A tryptophan sits in a loop at the binding site on the target, the L-amino acid N-acyltransferase YncA from Nocardiopsaceae. Acidic residues share its loop, and the site extends across a tyrosine in a strand to a helix bearing valine, alanine, threonine and arginine.

Target sequence: MPVNGTVPDVHGPTARVVAMDDPATAPMIEGLRAEYTRRYGAEAAQREMSSYPLADFAAPHGAVLLLEEEGRAVAGGALRRLDAGTAEFKRIWTAEGWRRRGLGRRVMAGLEERAAALGYRRAYLTTGPAQPEAVALYTRLGYELLDDEGWGEDGERRYYAFAKPLDGPVAPR

Starting minibinder, 79 residues: MFYEDKSEEERLFDALIYLLAKFGFGYREAERVFRENGGDEEALLEIFRRKAEKRGRPFDPELEEKARRAIALMKKFFR

Backbone model:
Amino acid sequence: MPVNGTVPDVHGPTARVVAMDDPATAPMIEGLRAEYTRRYGAEAAQREMSSYPLADFAAPHGAVLLLEEEGRAVAGGALRRLDAGTAEFKRIWTAEGWRRRGLGRRVMAGLEERAAALGYRRAYLTTGPAQPEAVALYTRLGYELLDDEGWGEDGERRYYAFAKPLDGPVAPR
Amino acid sequence: MFYEDKSEEERLFDALIYLLAKFGFGYREAERVFRENGGDEEALLEIFRRKAEKRGRPFDPELEEKARRAIALMKKFFR
Repeated sequence: MPVNGTVPDVHGPTARVVAMDDPATAPMIEGLRAEYTRRYGAEAAQREMSSYPLADFAAPHGAVLLLEEEGRAVAGGALRRLDAGTAEFKRIWTAEGWRRRGLGRRVMAGLEERAAALGYRRAYLTTGPAQPEAVALYTRLGYELLDDEGWGEDGERRYYAFAKPLDGPVAPR
Repeated sequence: MFYEDKSEEERLFDALIYLLAKFGFGYREAERVFRENGGDEEALLEIFRRKAEKRGRPFDPELEEKARRAIALMKKFFR
């Protein structure tokens, strides 16, 4: 069901910003936990899902973005402050039945726009070694692979790190 | 009954991106290196070997096979 005064289901999912503890995030949190468990095991999933205080993803320094269809989140992501100029994107997710429809691109565009509006000049993110879809997406979106991190002592790939400048609009005010 | 799927070309391009990333090869770097070496497979294979060795990885047959797969895809997309 739509949760506002519009009927958005004809043109695909609608975007909105929420708090991380908003019940609307449940599909994202549950989906991410399940996917991380499947790819990396339960301990890694628990560690990832509990790695930051919820407040990191709230105003004034953070945000959670959801794309919703018929009142249910089908994609989303979050941002938090890494440092004064850099937003870190976390919890990038697309529901299993909704992949390959450009929703990942929409989530990233929304997060980049929000981060720029909050004053960040750079986006940073990491993804695990078993997420080729994410690696492809970020590369197609113009993120640069940071090859000086994400390596284990044995030369094994532990994660991929990506960054992109945020050219905040110099909009007329 | 319609089922939209990623084209074969899109799948191969994504495979290239992923293989490059596993070696620490950025996409722009890989394109530059490919052109600088004229697409020469032996020269490119040596570059992949050095990237692996820089990270302390032996360039064993499994890793070499991945590098050769990446080079084949580079030939397809960087011509």

All structures and binding outcomes here come from computation rather than experiment. Each mutant of the binder is made from, and compared with, the baseline: the best design so far.

The binder's loop residue Arg57 rests against target Gly155. What does Arg57His do?

Prediction: Computed affinity is about the same, and the baseline stays. His57 only grazes target Asp154 and Gly155, while the binder's N-terminus picks up contacts elsewhere. The arginine seems dispensable.

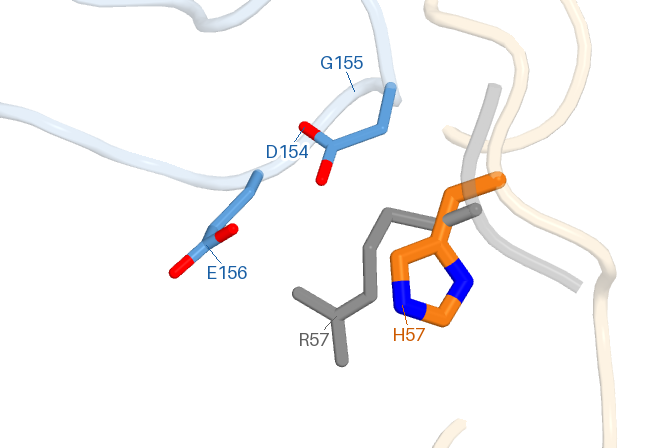
Arg57His, with the old side chain gray, the new one orange, and target Asp154, Gly155 and Glu156 blue. Here and below, any dashes link polar atoms that lie close in one sampled model; the discussion ignores those that don't recur across predictions.

In binder helix 1, Ala21 lies against target Tyr160 and hydrogen-bonds through its backbone to target Arg157. Loop residue Phe25 brushes target Leu145, and Tyr27 in helix 2 meets target Thr139. How does a mutant with Ala21Phe, Phe25Glu and Tyr27Ser fare?

Prediction: It is a far poorer predicted binder and is dropped. No reliable bound structure emerges. Crowding at position 21 is plausible, but any of the mutations could contribute.

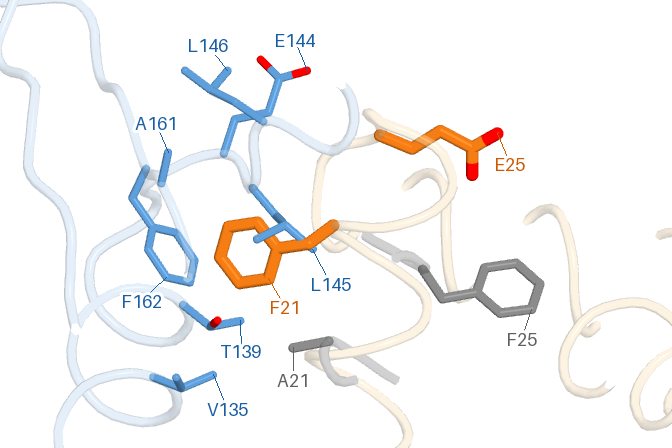
Ala21Phe and Phe25Glu, overlaid on the baseline pose, with target Val135, Thr139 and Leu145.

Asp14 in helix 1 touches target Ala136 and forms a salt bridge with target Arg140, while Lys22 skims target Trp151 and Tyr160. What follows from Asp14Ile, Ala21Trp and Lys22Val?

Prediction: A large predicted loss. The binder shifts, with Trp21 against target Val135, Leu145, Tyr160 and Phe162, and Val22 without a stable partner. Ile14 meets target Pro132 and Ala136 but cannot form a salt bridge. Lost charge or added bulk may be responsible, even though binder Glu10 now pairs with target Arg140.

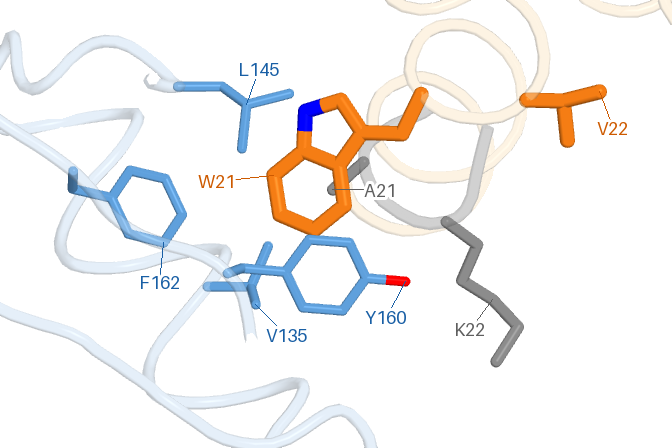
Ala21Trp and Lys22Val with target Val135, Leu145, Tyr160 and Phe162.

Ile17 in helix 1 lies across target Val135, Ala136 and Thr139. Arg55 in helix 3 leans on target Trp151 and hydrogen-bonds to the backbone of target Asp147. What about Ile17Tyr, Lys22Arg and Arg55Lys?

Prediction: Predicted affinity is much lower, and the binder cannot be placed with confidence. The other swaps keep their charge, so the bulky tyrosine is a natural, though unproven, suspect.

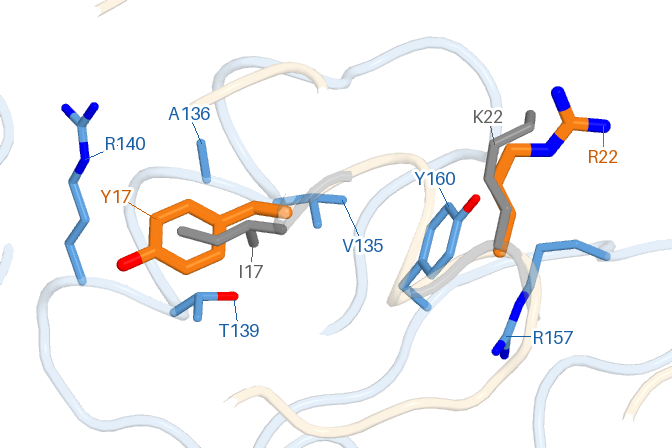
Ile17Tyr and Lys22Arg with target Val135, Ala136, Thr139 and Tyr160.

What happens when Arg55Asn puts a short, neutral side chain beside target Asp147 and Trp151?

Prediction: Modelled binding is essentially unchanged, so the baseline stands. Asn55 still touches the tryptophan but loses the hydrogen bond. A new salt bridge from binder Lys51 to target Asp147 may compensate.

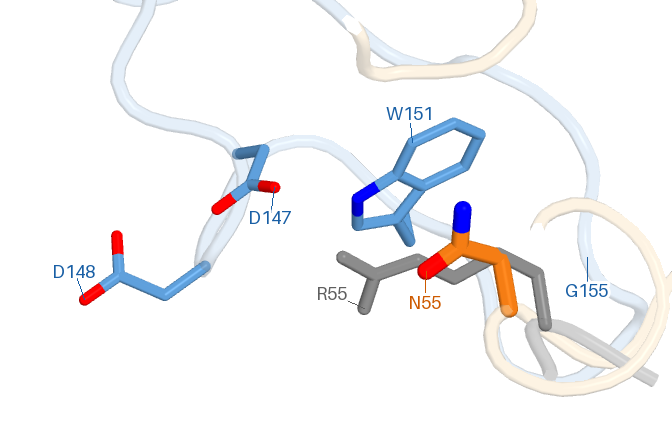
Arg55Asn with target Asp147 and Trp151.

The binder's loop residue Gly24 lightly touches target Leu145, Asp147, Trp151 and Arg157. How does Gly24Leu do alongside Ala21Phe and Arg55Leu?

Prediction: The set is predicted to weaken binding greatly, leaving no dependable complex. Enlarging the small residues at 21 and 24 may prevent a close approach.

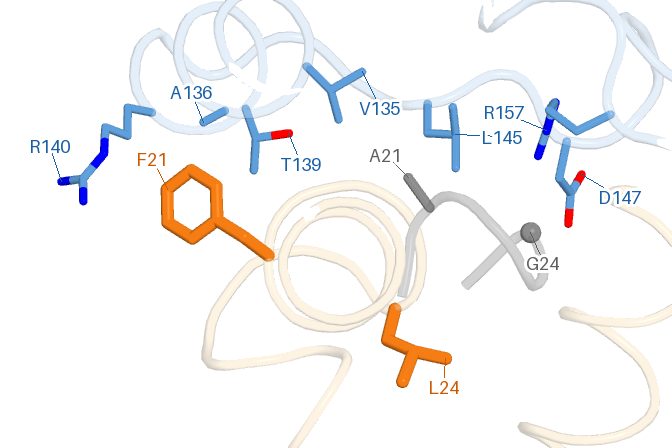
Ala21Phe and Gly24Leu, overlaid on the baseline pose, with target Val135, Leu145, Asp147 and Arg157.

Lys6, in a binder loop, touches the like-charged target Arg100. What is the effect of Lys6Leu with Ala21Ser and Lys22Gln, both beside target Tyr160?

Prediction: They are predicted to diminish binding sharply. Leu6 removes the charge clash, Ser21 keeps alanine's contacts, and Gln22 hydrogen-bonds to target Tyr160. However, the binder shifts, and its Ile17 and Tyr18 lose part of their hold, which may outweigh those benefits.

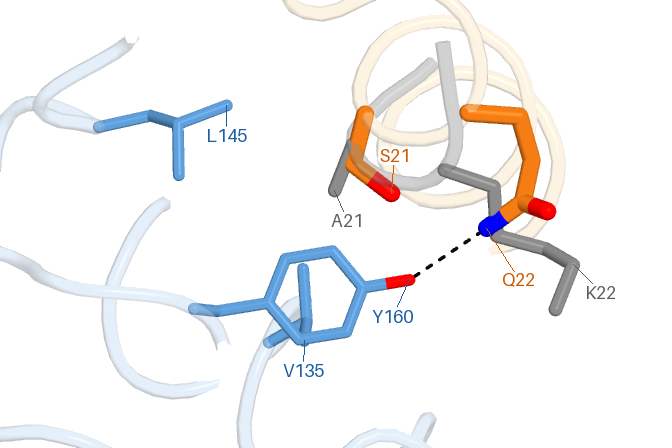
Ala21Ser and Lys22Gln with target Val135, Leu145 and Tyr160.

Tyr18 in helix 1 nestles against target Pro132, Val135 and Tyr160 and hydrogen-bonds to the backbone of target Pro129. What do Tyr18Met, Lys22Met and Gly24Arg do together?

Prediction: The predicted loss is large, with no trustworthy bound arrangement. Methionine cannot make tyrosine's hydrogen bond, and arginine may not fit at 24, but these effects cannot be separated.

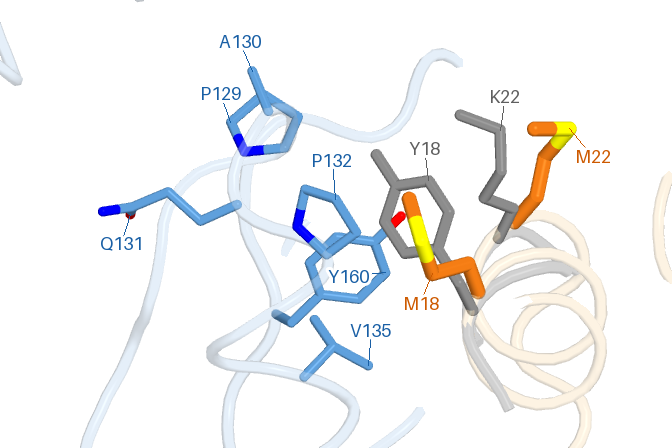
Tyr18Met and Lys22Met, overlaid on the baseline pose, with target Pro129, Pro132, Val135 and Tyr160.

Arg28 in helix 2 just reaches target Gly142. How does Arg28Val compare?

Prediction: It is a poorer predicted binder. Val28 has no lasting target contact, but so faint an original contact does not explain the decline.

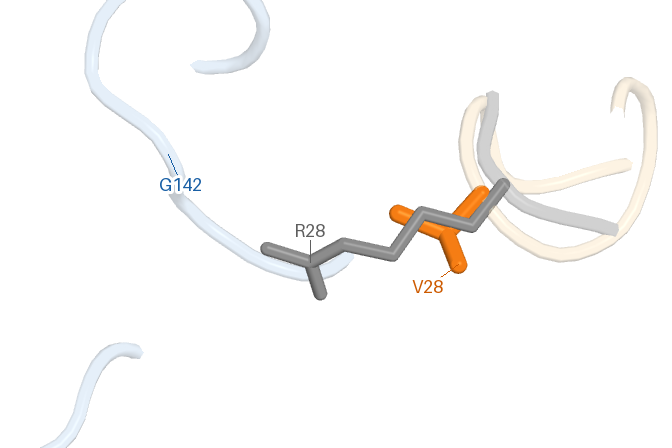
Arg28Val with target Gly142.

Phe13 in helix 1 rests on target Arg140. What if it and two other interface aromatics change, through Phe13Met, Tyr18Leu and Tyr27Leu?

Prediction: Expected affinity holds about level, and the starting design remains the baseline. Met13 still meets target Arg140, Leu18 target Pro132 and Val135, and Leu27 target Thr139. Nonpolar packing seems to suffice, although new salt bridges from binder Lys51 and Arg55 to target Asp147 could mask a cost.

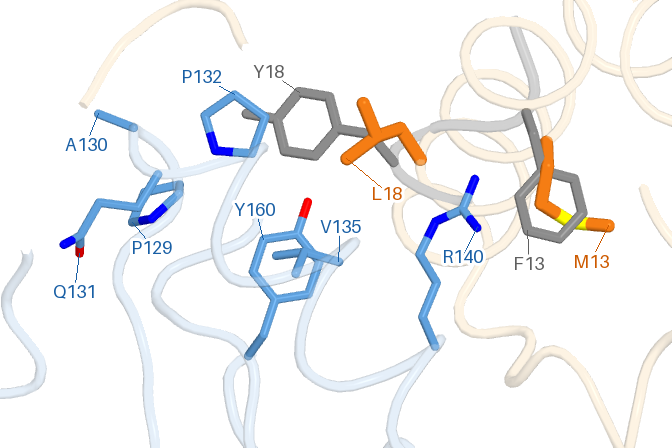
Tyr18Leu and Phe13Met with target Pro132, Val135, Arg140 and Tyr160.

Glu10 in helix 1 grazes target Arg140. What comes of Glu10Ala with Tyr27Phe, beside target Thr139, and Arg55Met, beside target Trp151?

Prediction: Predicted affinity is far lower. No convincing complex forms, so contacts cannot show which mutation matters.

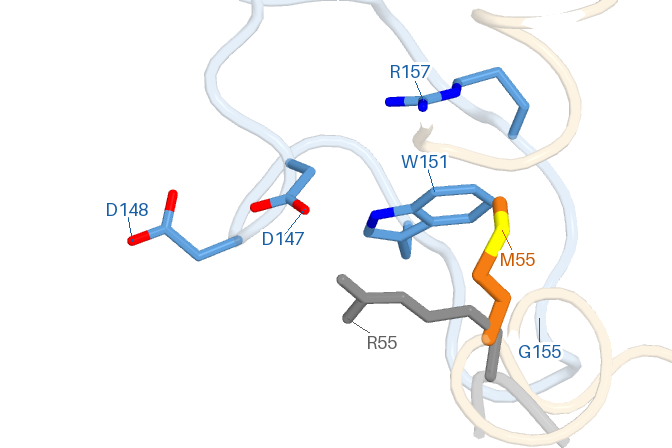
Arg55Met, overlaid on the baseline pose, with target Asp147 and Trp151.

Ala21Ser alone adds a hydroxyl to the methyl group that meets target Tyr160. What is its effect?

Prediction: It is predicted to weaken binding severely, and the binder's placement becomes uncertain. The spot is probably tight and nonpolar, so a hydroxyl would shed water without finding a good partner.

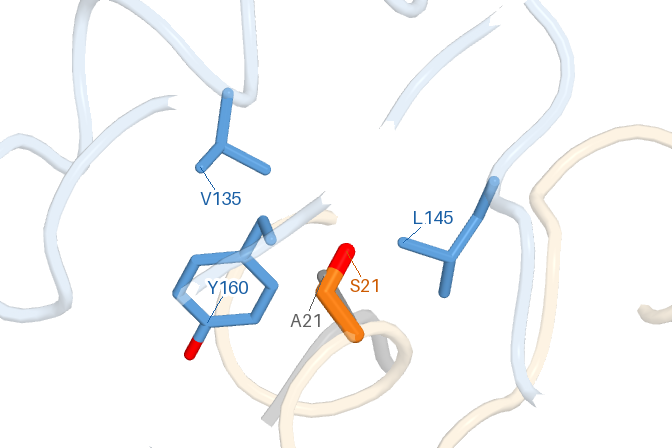
Ala21Ser with target Val135, Leu145 and Tyr160.

Arg55His puts a compact ring where arginine meets target Asp147 and Trp151. How does this mutant fare?

Prediction: It is a better predicted binder and becomes the baseline. His55 both touches and hydrogen-bonds to those residues. The binder shifts, its Lys51 and Lys54 form salt bridges with target Asp147, and like-charge encounters at its Lys6 and Glu29 disappear. Since the Lys51 bridge also appears with Asn55, the ring's fit and the new pose are likelier explanations.

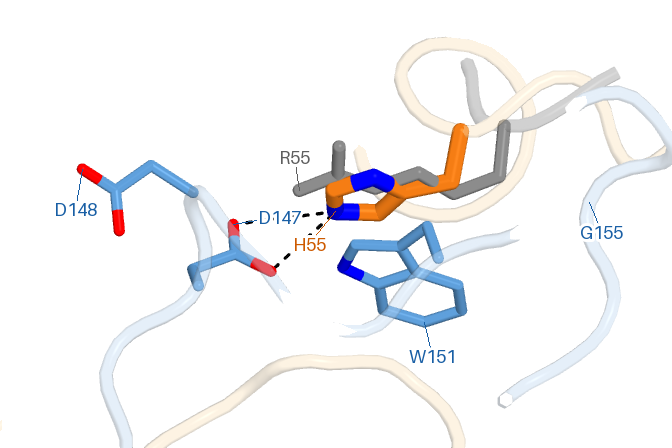
Arg55His with target Asp147 and Trp151.

With His55 in place, what does Asp14Leu do at the position that touches target Ala136 and pairs with target Arg140?

Prediction: A large predicted loss follows. Leu14 gives up both contacts and meets only target Pro132, suggesting that nonpolar surface cannot replace this salt bridge.

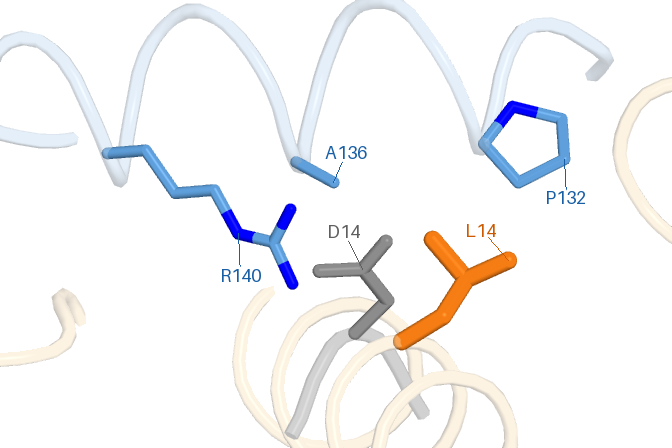
Asp14Leu with target Pro132, Ala136 and Arg140.

Ala21Gly removes the methyl group facing target Tyr160. How does binding respond?

Prediction: Predicted affinity is much lower. Gly21 keeps the backbone hydrogen bond to target Arg157 but leaves target Tyr160. Binder Tyr18 also loses target Val135, and His55 its hydrogen bond to target Asp147. The methyl probably fills a small hollow and steadies the helix.

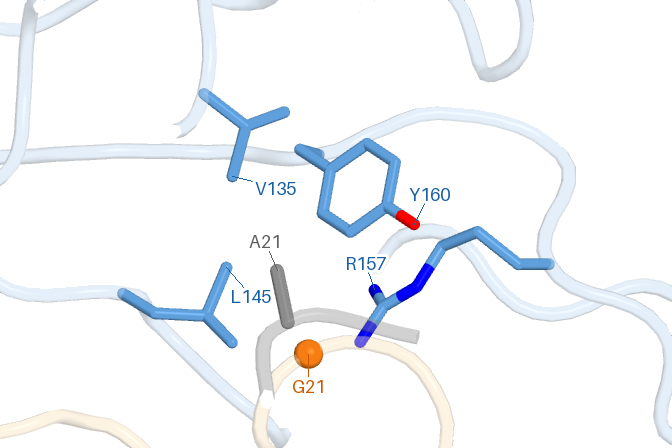
Ala21Gly with target Val135, Leu145, Arg157 and Tyr160.

What about Gly24Tyr, where the binder loop skims target Leu145, Asp147, Trp151 and Arg157?

Prediction: It is predicted to diminish binding greatly, with no credible bound structure. As in the mutants carrying leucine or arginine here, a large side chain may lack room, or the loop may need glycine's flexible backbone.

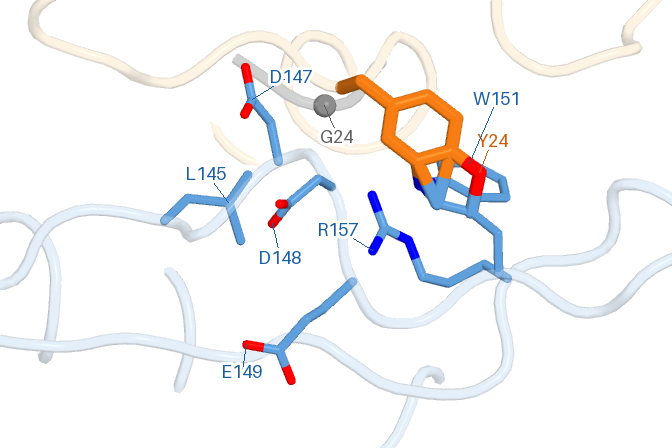
Gly24Tyr with target Leu145, Asp147, Trp151 and Arg157.

Binder Phe13 lies on target Arg140, Lys22 brushes target Trp151, Arg157 and Tyr160, and loop residue Gly56 grazes target Asp154. What do Phe13Glu, Lys22Gln and Gly56Asn do together?

Prediction: They are predicted to strengthen binding, and all join the baseline. Glu13 keeps the contact with target Arg140 and adds a salt bridge, and binder Ile17 now reaches that arginine too. Gln22 and Asn56 touch the target only lightly. The new charge pair is the likeliest cause, though no mutant isolates it.

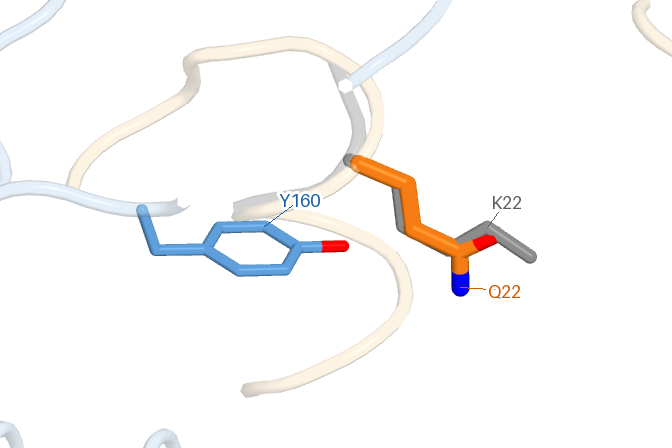
Lys22Gln with target Tyr160.

The best design overall carries Phe13Glu, Lys22Gln, Arg55His and Gly56Asn. It is a far better predicted binder than the start, with a confidently modelled interface.

Final sequence: MFYEDKSEEERLEDALIYLLAQFGFGYREAERVFRENGGDEEALLEIFRRKAEKHNRPFDPELEEKARRAIALMKKFFR

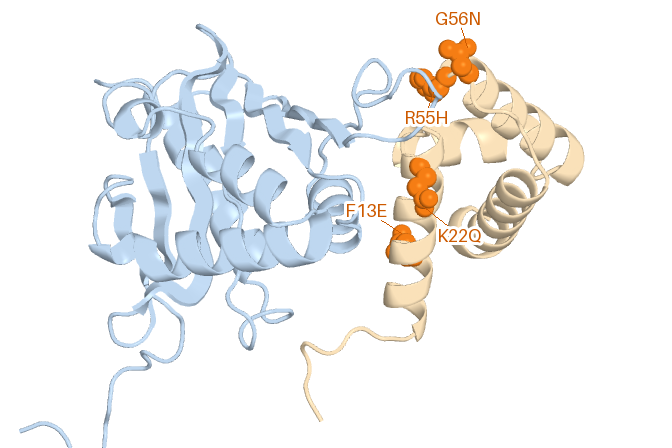
The final complex, with the target pale blue, the binder pale orange and side chains that differ from the start as orange spheres.

The predictions favor a binder whose first helix carries most of the interface. Acidic side chains suit target Arg140: Asp14 and, less certainly, Glu13. Binder Ile17 and Tyr18 cover the nonpolar patch around target Val135, while Tyr27 meets target Thr139; leucine is tolerated at 18 and 27 in one combined mutant. On helix 3, the favored arrangement is histidine at 55 against target Trp151, with a nearby lysine pairing with target Asp147.

The predictions also favor keeping alanine at 21, glycine at 24 and arginine rather than valine at 28. They argue against a nonpolar residue at 14, bulk at 24, and making position 21 smaller, more polar or, judging from combined mutants, larger.